# Fitting an antibody to charges and tryptophans

A binder for this gene transfer agent family protein faces a mixed chemical problem. The site combines helical tryptophans, a charged loop and the edge of a strand, so an antibody must cover aromatic surface while finding partners for polar groups that give up their water.

Target: MISGVTKQIGGTSETFRMTTRAMMEIEDALGAGIVDAMKGLKAGFRVGTVVRLLSACADNGSGRDLAWAQWAIDEIGLAAAGELMGEVAEAAFPEASSKGRQAKNAKGADRVK

Starting antibody Fv: VH: EVQLQESGAELMKPGASVKISCKATGYTYTSLRLEWIKQRPGHSLEWIGEIDLRDGYTYYNEKVKGKVTFTADASSNTAYMQLSSLTSEDSAVYYCARLPSEDDYWGQGTTLTVSS VL: DIELTQSPATLSVTPGDSVSLSCRASQSVHPFLHWYQQKSHESPRLLIKYATESISGIPSRFSGSGSGTDFTLSINSVETEDFGVYFCQQGLRKPYTFGGGTKLDIK

A model of the two together, with the target as the first chain:
Amino acid sequence: MISGVTKQIGGTSETFRMTTRAMMEIEDALGAGIVDAMKGLKAGFRVGTVVRLLSACADNGSGRDLAWAQWAIDEIGLAAAGELMGEVAEAAFPEASSKGRQAKNAKGADRVK
Amino acid sequence: EVQLQESGAELMKPGASVKISCKATGYTYTSLRLEWIKQRPGHSLEWIGEIDLRDGYTYYNEKVKGKVTFTADASSNTAYMQLSSLTSEDSAVYYCARLPSEDDYWGQGTTLTVSS
Amino acid sequence: DIELTQSPATLSVTPGDSVSLSCRASQSVHPFLHWYQQKSHESPRLLIKYATESISGIPSRFSGSGSGTDFTLSINSVETEDFGVYFCQQGLRKPYTFGGGTKLDIK
């Protein structure tokens, strides 16, 4: 089972989970495979991509509409939203984050070495 | 056009259990998140919880913990709510609904009467 | 739980009057505030979603406004078919909650 990531947003506790259903929604919305969509997040912030990821993964992976996702980004900021989606993706693909890579002292970009 | 059709009215005795159904028809492939809502006569609406028909996700209002169980049959697009250990406080109209998102729908309601 | 307080509880008006119904939330819910009309022995009917968004098939005399914790449903020139009970509902935080309702009644 894919682990959820819980975040306080606007005084509300929200659990994000990249379920199979959420992955399908992301692929449909972005017109790209889930792996390529995750690479795009790391390569730089596209607001539209972050909105789609939040929308699909919100509500324990059952999803919330785009208006909710936009509100969530406004509440926590785009950088924090991007970090949150990185954590959600890592929970969904733990073997990719742990294969032969070790955490370093560097912030964020080196979480898994 | 989406329609939510609930099962018929129920007359029950205290202590019994009842199962109310809600069948979704006319939908296209989207999230099948359905909400259950209680309304006692002359009172406001009370959210009981929700079920997602595609993966069986459930969430219950803490006020109904132990009273209510949601189940679903995805092959027939039917949600079920079982109420147990019935008391007169359970006498109400029970709606299944899809609360606002991209769309919204309400069932016609199921009247439950619990009397000695 | 987020409490929604509607006022007034009952509002008596003459057809043709314009009215405003208030919904106050115990914490910010904007824009996740929805308005319903319920007539006797009927299911609730959505009038406004996301505080201000109109719904196809709902007369234009219905409009929503407000932000944060204070929301208003306005009915411009009330008609006889508008009498009934009006509820607000927040969809931001579970458990989702409804207001106590405002009964719109004939004077």

Numbering is sequential along each chain. All structures and outcomes here are model predictions, and none was measured.

Initially, light-chain F32 and L92 cover the target's tryptophans, while heavy-chain R33 and light-chain K94 form salt bridges with target D59. Each trial mutates the reference, the best design so far, which begins as this antibody.

## The light chain and the tryptophan helix

Q: What does light-chain F32I/Y50H/Y96T do?

A: It gives a poorer predicted binder. In CDR-L1, F32 covers target W68 and W71, whereas isoleucine reaches only W68. H50 keeps the hydrogen bond to target D65 and adds contact with A67, while T96 loses a faint touch on target R64. Reduced aromatic coverage is a plausible cost, though not isolated.

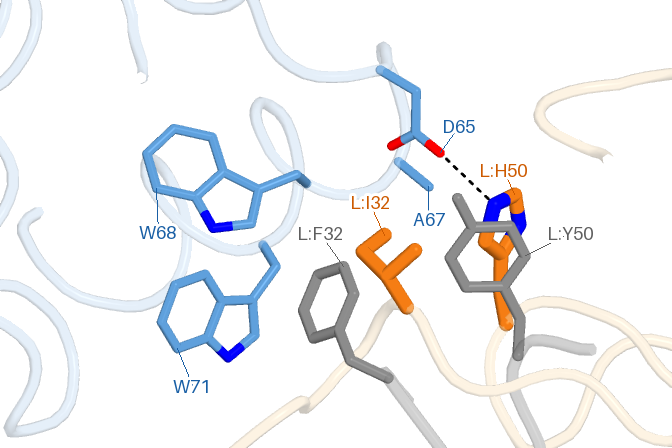
Light-chain F32I and Y50H near target D65, A67, W68 and W71, with old side chains gray, new ones orange and target residues blue. The close-ups each come from a single predicted structure, whose polar contacts are dashed; the text goes by what most predictions agree on, which may be fewer bonds.

Q: How does light-chain P31T/Y50F/L92E fare?

A: It is expected to be a stronger binder and becomes the reference. F50 trades the D65 hydrogen bond for a nonpolar fit against target A67. E92 leaves target W71 and hydrogen-bonds to R64 through backbone, while T31 makes no lasting contact. Light-chain H30 now covers W71 and bonds to the target's G10 backbone. No single mutation can claim the gain.

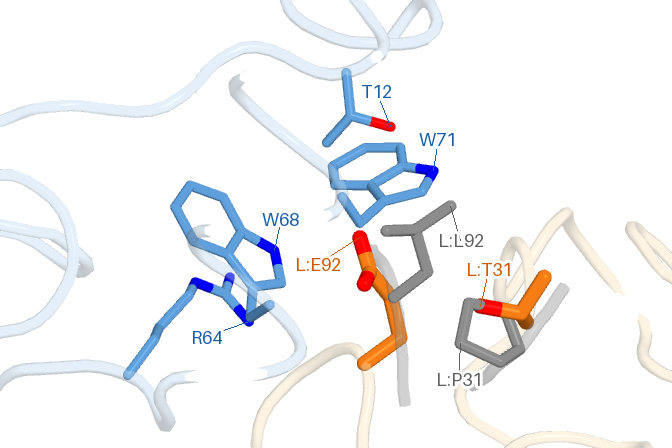
Light-chain L92E and P31T near target T12, R64, W68 and W71.

Q: And light-chain H30Y/F32I/F50Y?

A: This is a much poorer predicted binder, with no reliable placement on the target. Both CDR-L1 residues covering target W71 change together, which may matter more than the restored hydroxyl at position 50.

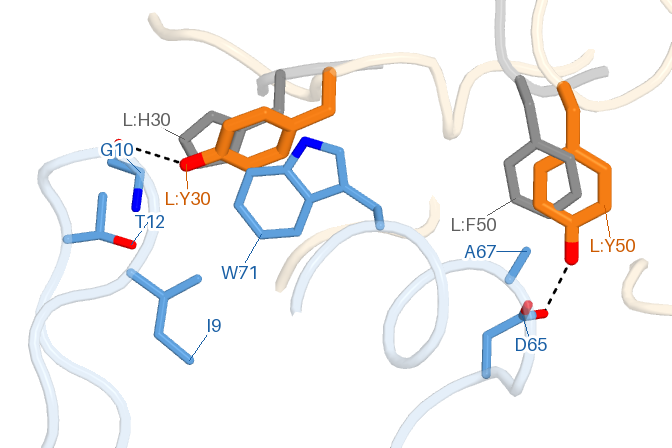
Light-chain H30Y and F50Y near target G10, D65, A67 and W71.

Q: What about heavy-chain Y29A with light-chain H30E?

A: A far weaker binder is expected, and its position is uncertain. Y29 has no persistent target contact, so suspicion falls on H30E: glutamate has no ring to lay against target W71.

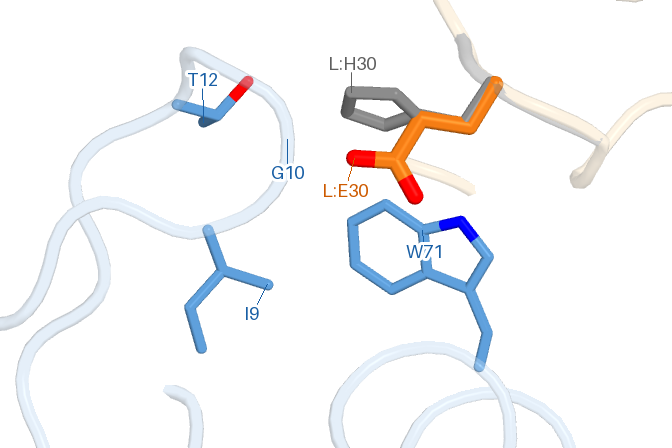
Light-chain H30E, overlaid on the earlier pose, near target G10, T12 and W71.

## The charged loop and its neighbours

Q: What happens with heavy-chain R33H and light-chain F32N?

A: The pair makes a much poorer predicted binder that the model cannot place dependably. In the reference, CDR-H1's R33 hydrogen-bonds to the target's S62 backbone. Histidine may be too short for that, and asparagine gives up F32's aromatic face.

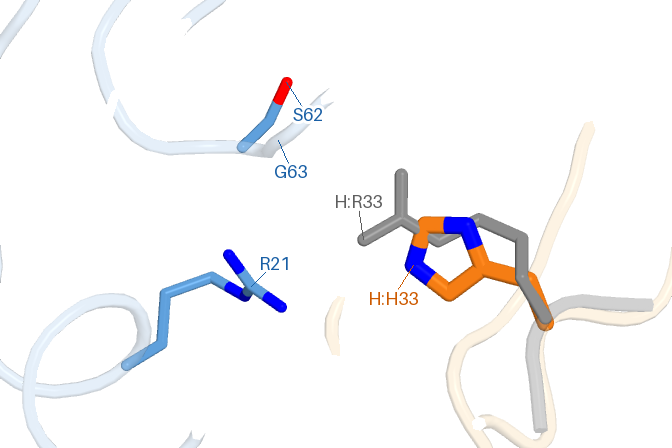
Heavy-chain R33H, overlaid on the earlier pose, near target R21, S62 and G63.

Q: How does heavy-chain R33K/S101P compare?

A: It is expected to be a far weaker binder, with no trustworthy pose. Lysine keeps the charge but lacks arginine's broad hydrogen-bonding head. Proline may also reshape CDR-H3 where S101 rests against target D65.

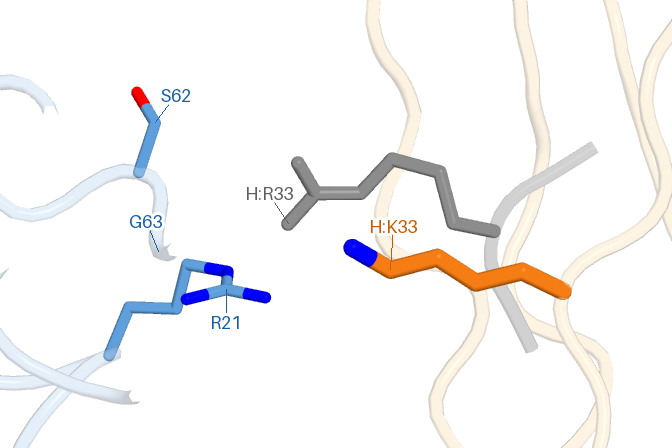
Heavy-chain R33K near target R21, S62 and G63.

Q: What comes of light-chain H30Q/G91W?

A: A much poorer predicted binder results, again without a settled pose. Glutamine can hydrogen-bond but lacks histidine's ring, and tryptophan adds bulk where G91 only grazes target R64. Either could be responsible.

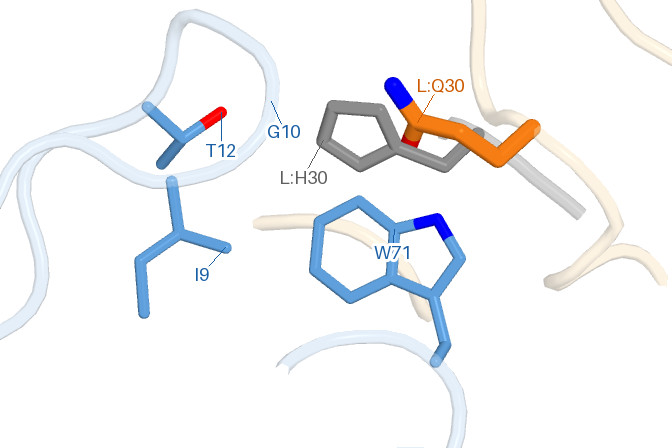
Light-chain H30Q near target G10, T12 and W71.

Q: And heavy-chain R54G with light-chain E92Y?

A: The variant is expected to be a weaker binder. Y92 keeps the backbone bond to target R64, hydrogen-bonds to T12 and meets W71. G54 sheds both a repulsion from target R21 and a salt bridge with E25. Glycine might loosen CDR-H2, but the contacts do not clearly explain the decline.

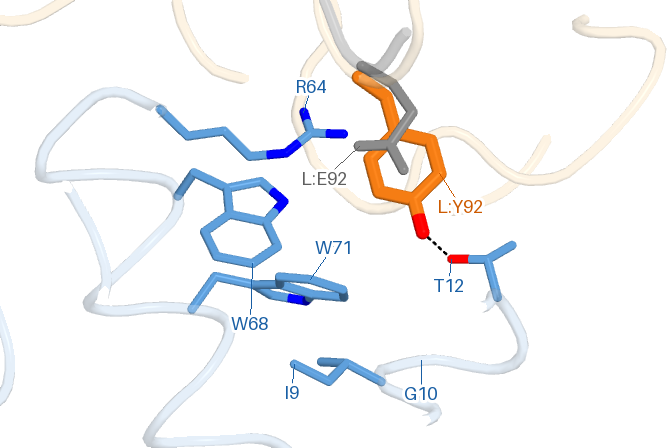
Light-chain E92Y near target T12, R64, W68 and W71.

Q: Where does heavy-chain R33W with light-chain F32I land?

A: It is a far poorer predicted binder, with an unresolved placement. F32I appeared in the first trial with a milder loss, so tryptophan may suit the polar S62 loop badly, although the backgrounds differ.

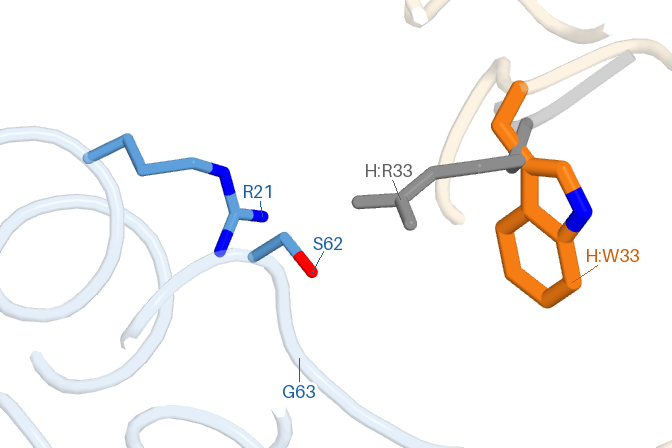
Heavy-chain R33W, overlaid on the earlier pose, near target R21, S62 and G63.

## The heavy-chain loops and CDR-L3

Q: What does heavy-chain D52Y/R54Y/Y57F do?

A: It yields a poorer predicted binder. Y52 lies against target R21 and bonds to the S62 backbone, F57 adds R21 to its S62 contact, and Y54 swaps the E25 salt bridge for contact with M24. These aromatic additions apparently fail to repay the removal of charged groups from CDR-H2.

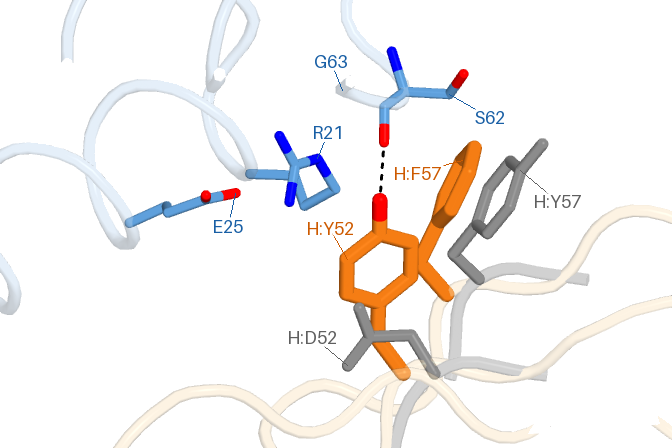
Heavy-chain Y57F and D52Y near target R21, E25 and S62.

Q: How about heavy-chain Y57E/S101N?

A: A weaker binder is expected. E57 gains a salt bridge with target R21 but leaves S62, and N101 hydrogen-bonds to D65. However, heavy-chain R33 loses its S62 bond and light-chain K94 its D59 salt bridge, suggesting that the new pairings come at the expense of the loop.

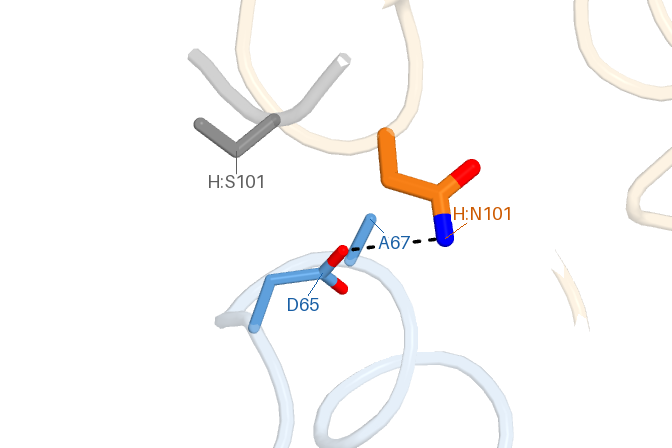
Heavy-chain S101N near target D65 and A67.

Q: What follows from heavy-chain P100A and light-chain G91Y?

A: Predicted binding is essentially unchanged, and the reference stays. A100 loses a glancing contact with target D65, while Y91 only brushes R64 and D65. Light-chain position 91 seems able to hold a ring without making much use of it.

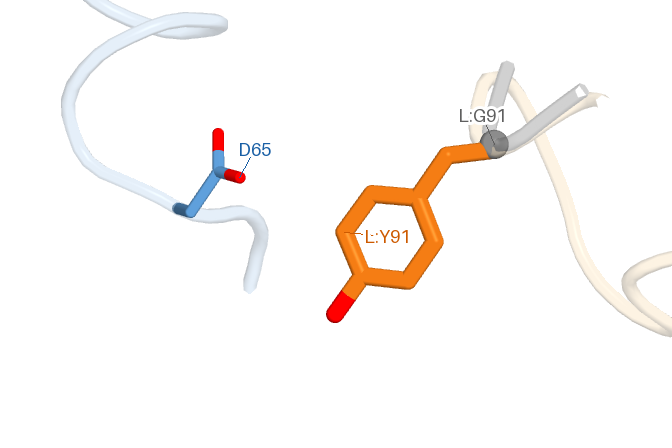
Light-chain G91Y near target D65.

Q: And heavy-chain Y57Q/E102M with light-chain R93T?

A: This is a much poorer predicted binder, lacking a credible pose. In the reference, E102 and R93 only skim target L66 and T12, respectively. Losing Y57's ring against S62 may matter, as may the two lost charges.

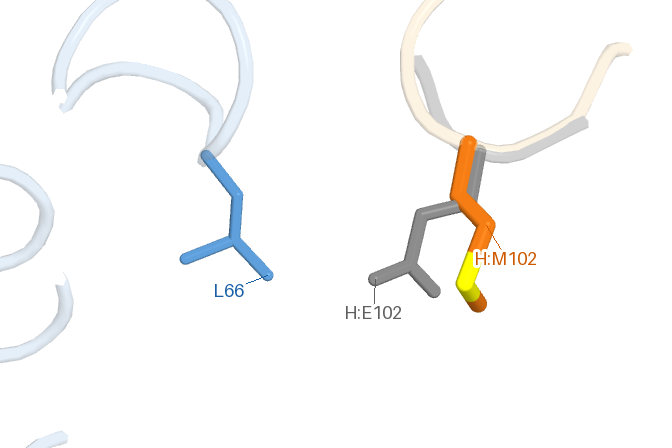
Heavy-chain E102M, overlaid on the earlier pose, near target L66.

Q: How does heavy-chain R54K with light-chain G91R fare?

A: It is a better predicted binder and becomes the new reference. K54 gives up both the R21 repulsion and the E25 salt bridge, and R91 only grazes target R64. Elsewhere, heavy-chain S101 gains side-chain and backbone hydrogen bonds to target D65, and light-chain H30 settles against G10. The benefit looks indirect and cannot be assigned to either mutation.

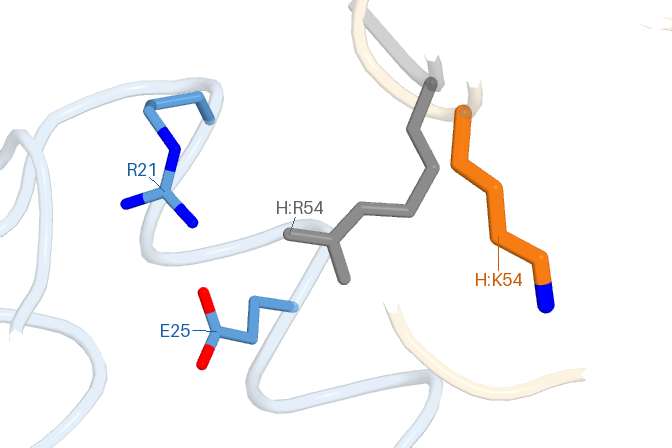
Heavy-chain R54K near target R21 and E25.

## Around target R21 and D65

Q: What does heavy-chain D55E with light-chain H30Y do?

A: It is expected to be a far weaker binder. D55 forms a salt bridge with target R21, but the longer glutamate lands beside acidic E25 and D28. Y30 keeps the G10 and W71 contacts and bonds to T12, while heavy-chain S101 loses its D65 hydrogen bonds. The misplaced charge is a likely contributor.

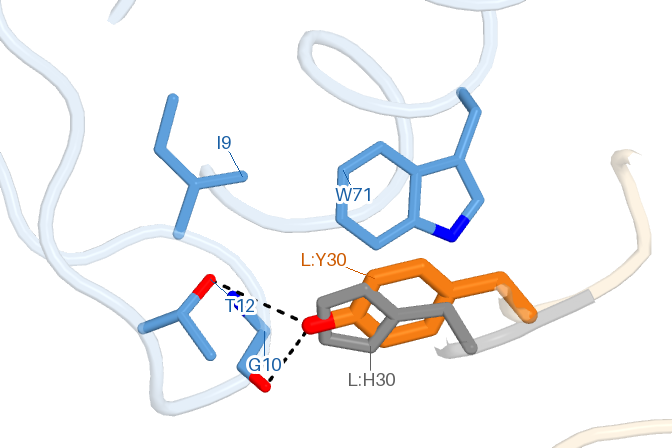
Light-chain H30Y near target G10, T12 and W71.

Q: What about heavy-chain R33M with light-chain R91H?

A: The result is a much poorer predicted binder with no dependable pose. Methionine cannot donate R33's hydrogen bond to the target's S62 backbone, though replacing R91 may also contribute.

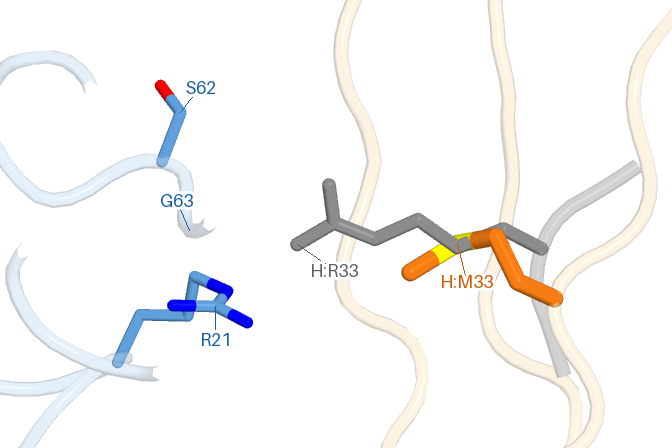
Heavy-chain R33M, overlaid on the earlier pose, near target R21, S62 and G63.

Q: How does heavy-chain Y29R/Y57L with light-chain R91I compare?

A: A far weaker binder is expected. L57 retains target R21 but loses S62, R29 loses a slight touch on D28, and I91 merely skirts R64 and D65. Heavy-chain D55's salt bridge and S101's hydrogen bonds vanish too, suggesting a wider disturbance.

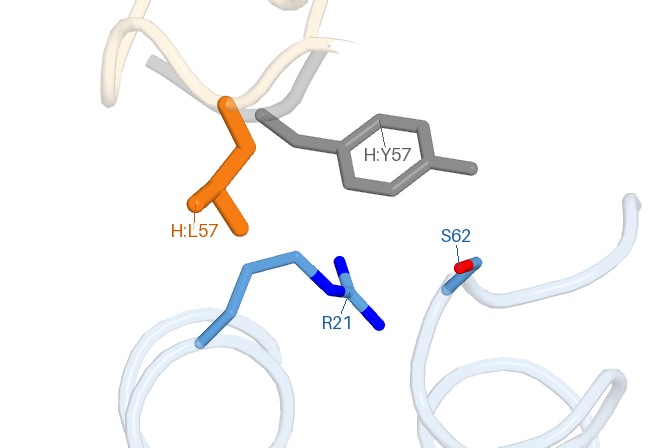
Heavy-chain Y57L near target R21 and S62.

Q: And heavy-chain D55M/S101R with light-chain R91L?

A: It is a far poorer predicted binder. M55 abandons target R21 for M24 and D28, R101 touches D65 without hydrogen bonding, and L91 loses contact. Heavy-chain R33 and light-chain R93 gain salt bridges with target E25 and E14, but these apparently cannot offset the losses, which include light-chain K94's bridge to D59.

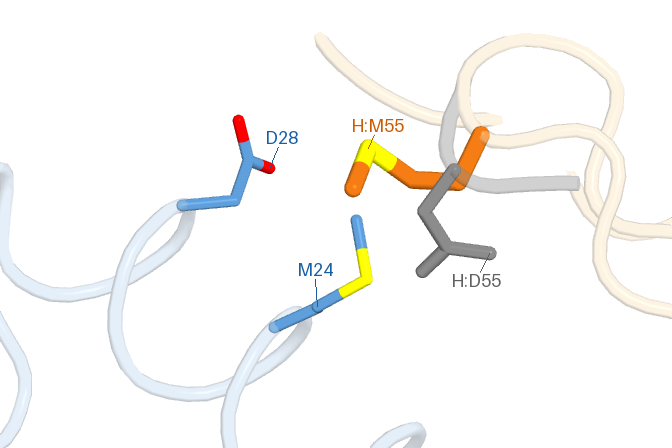
Heavy-chain D55M near target M24 and D28, with the old binder overlaid on the new pose.

## What this target wants

The best design carries heavy-chain R54K and light-chain P31T/Y50F/G91R/L92E. It is expected to be a much stronger binder than the start, with moderate confidence in the modelled interface.

Final design: VH: EVQLQESGAELMKPGASVKISCKATGYTYTSLRLEWIKQRPGHSLEWIGEIDLKDGYTYYNEKVKGKVTFTADASSNTAYMQLSSLTSEDSAVYYCARLPSEDDYWGQGTTLTVSS VL: DIELTQSPATLSVTPGDSVSLSCRASQSVHTFLHWYQQKSHESPRLLIKFATESISGIPSRFSGSGSGTDFTLSINSVETEDFGVYFCQQRERKPYTFGGGTKLDIK

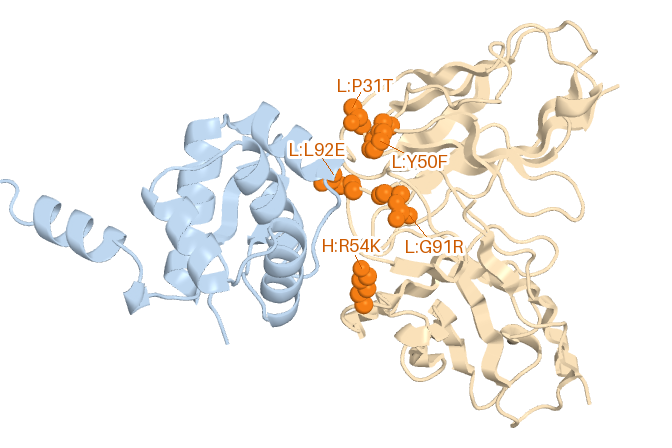
The final complex, with the target pale blue, the binder pale orange and side chains that differ from the start as orange spheres.

On the light chain, the predictions favor histidine at 30 for target G10 and W71, an aromatic F32 over the tryptophans, and nonpolar F50 against A67. E92 bonds to target R64, and positive K94 pairs with D59.

On the heavy chain, they favor arginine at 33 for the target's S62 backbone, a short acid at 55 for R21, tyrosine at 57 across R21 and S62, and a small hydrogen-bonding serine at 101 for D65.

Because mutations came in groups, these preferences are inferences. The predictions argue against replacing heavy-chain R33 or light-chain H30, shrinking light-chain F32, pushing an acid toward target E25 and D28, and adding contacts at the cost of those holding the target's D59–D65 loop.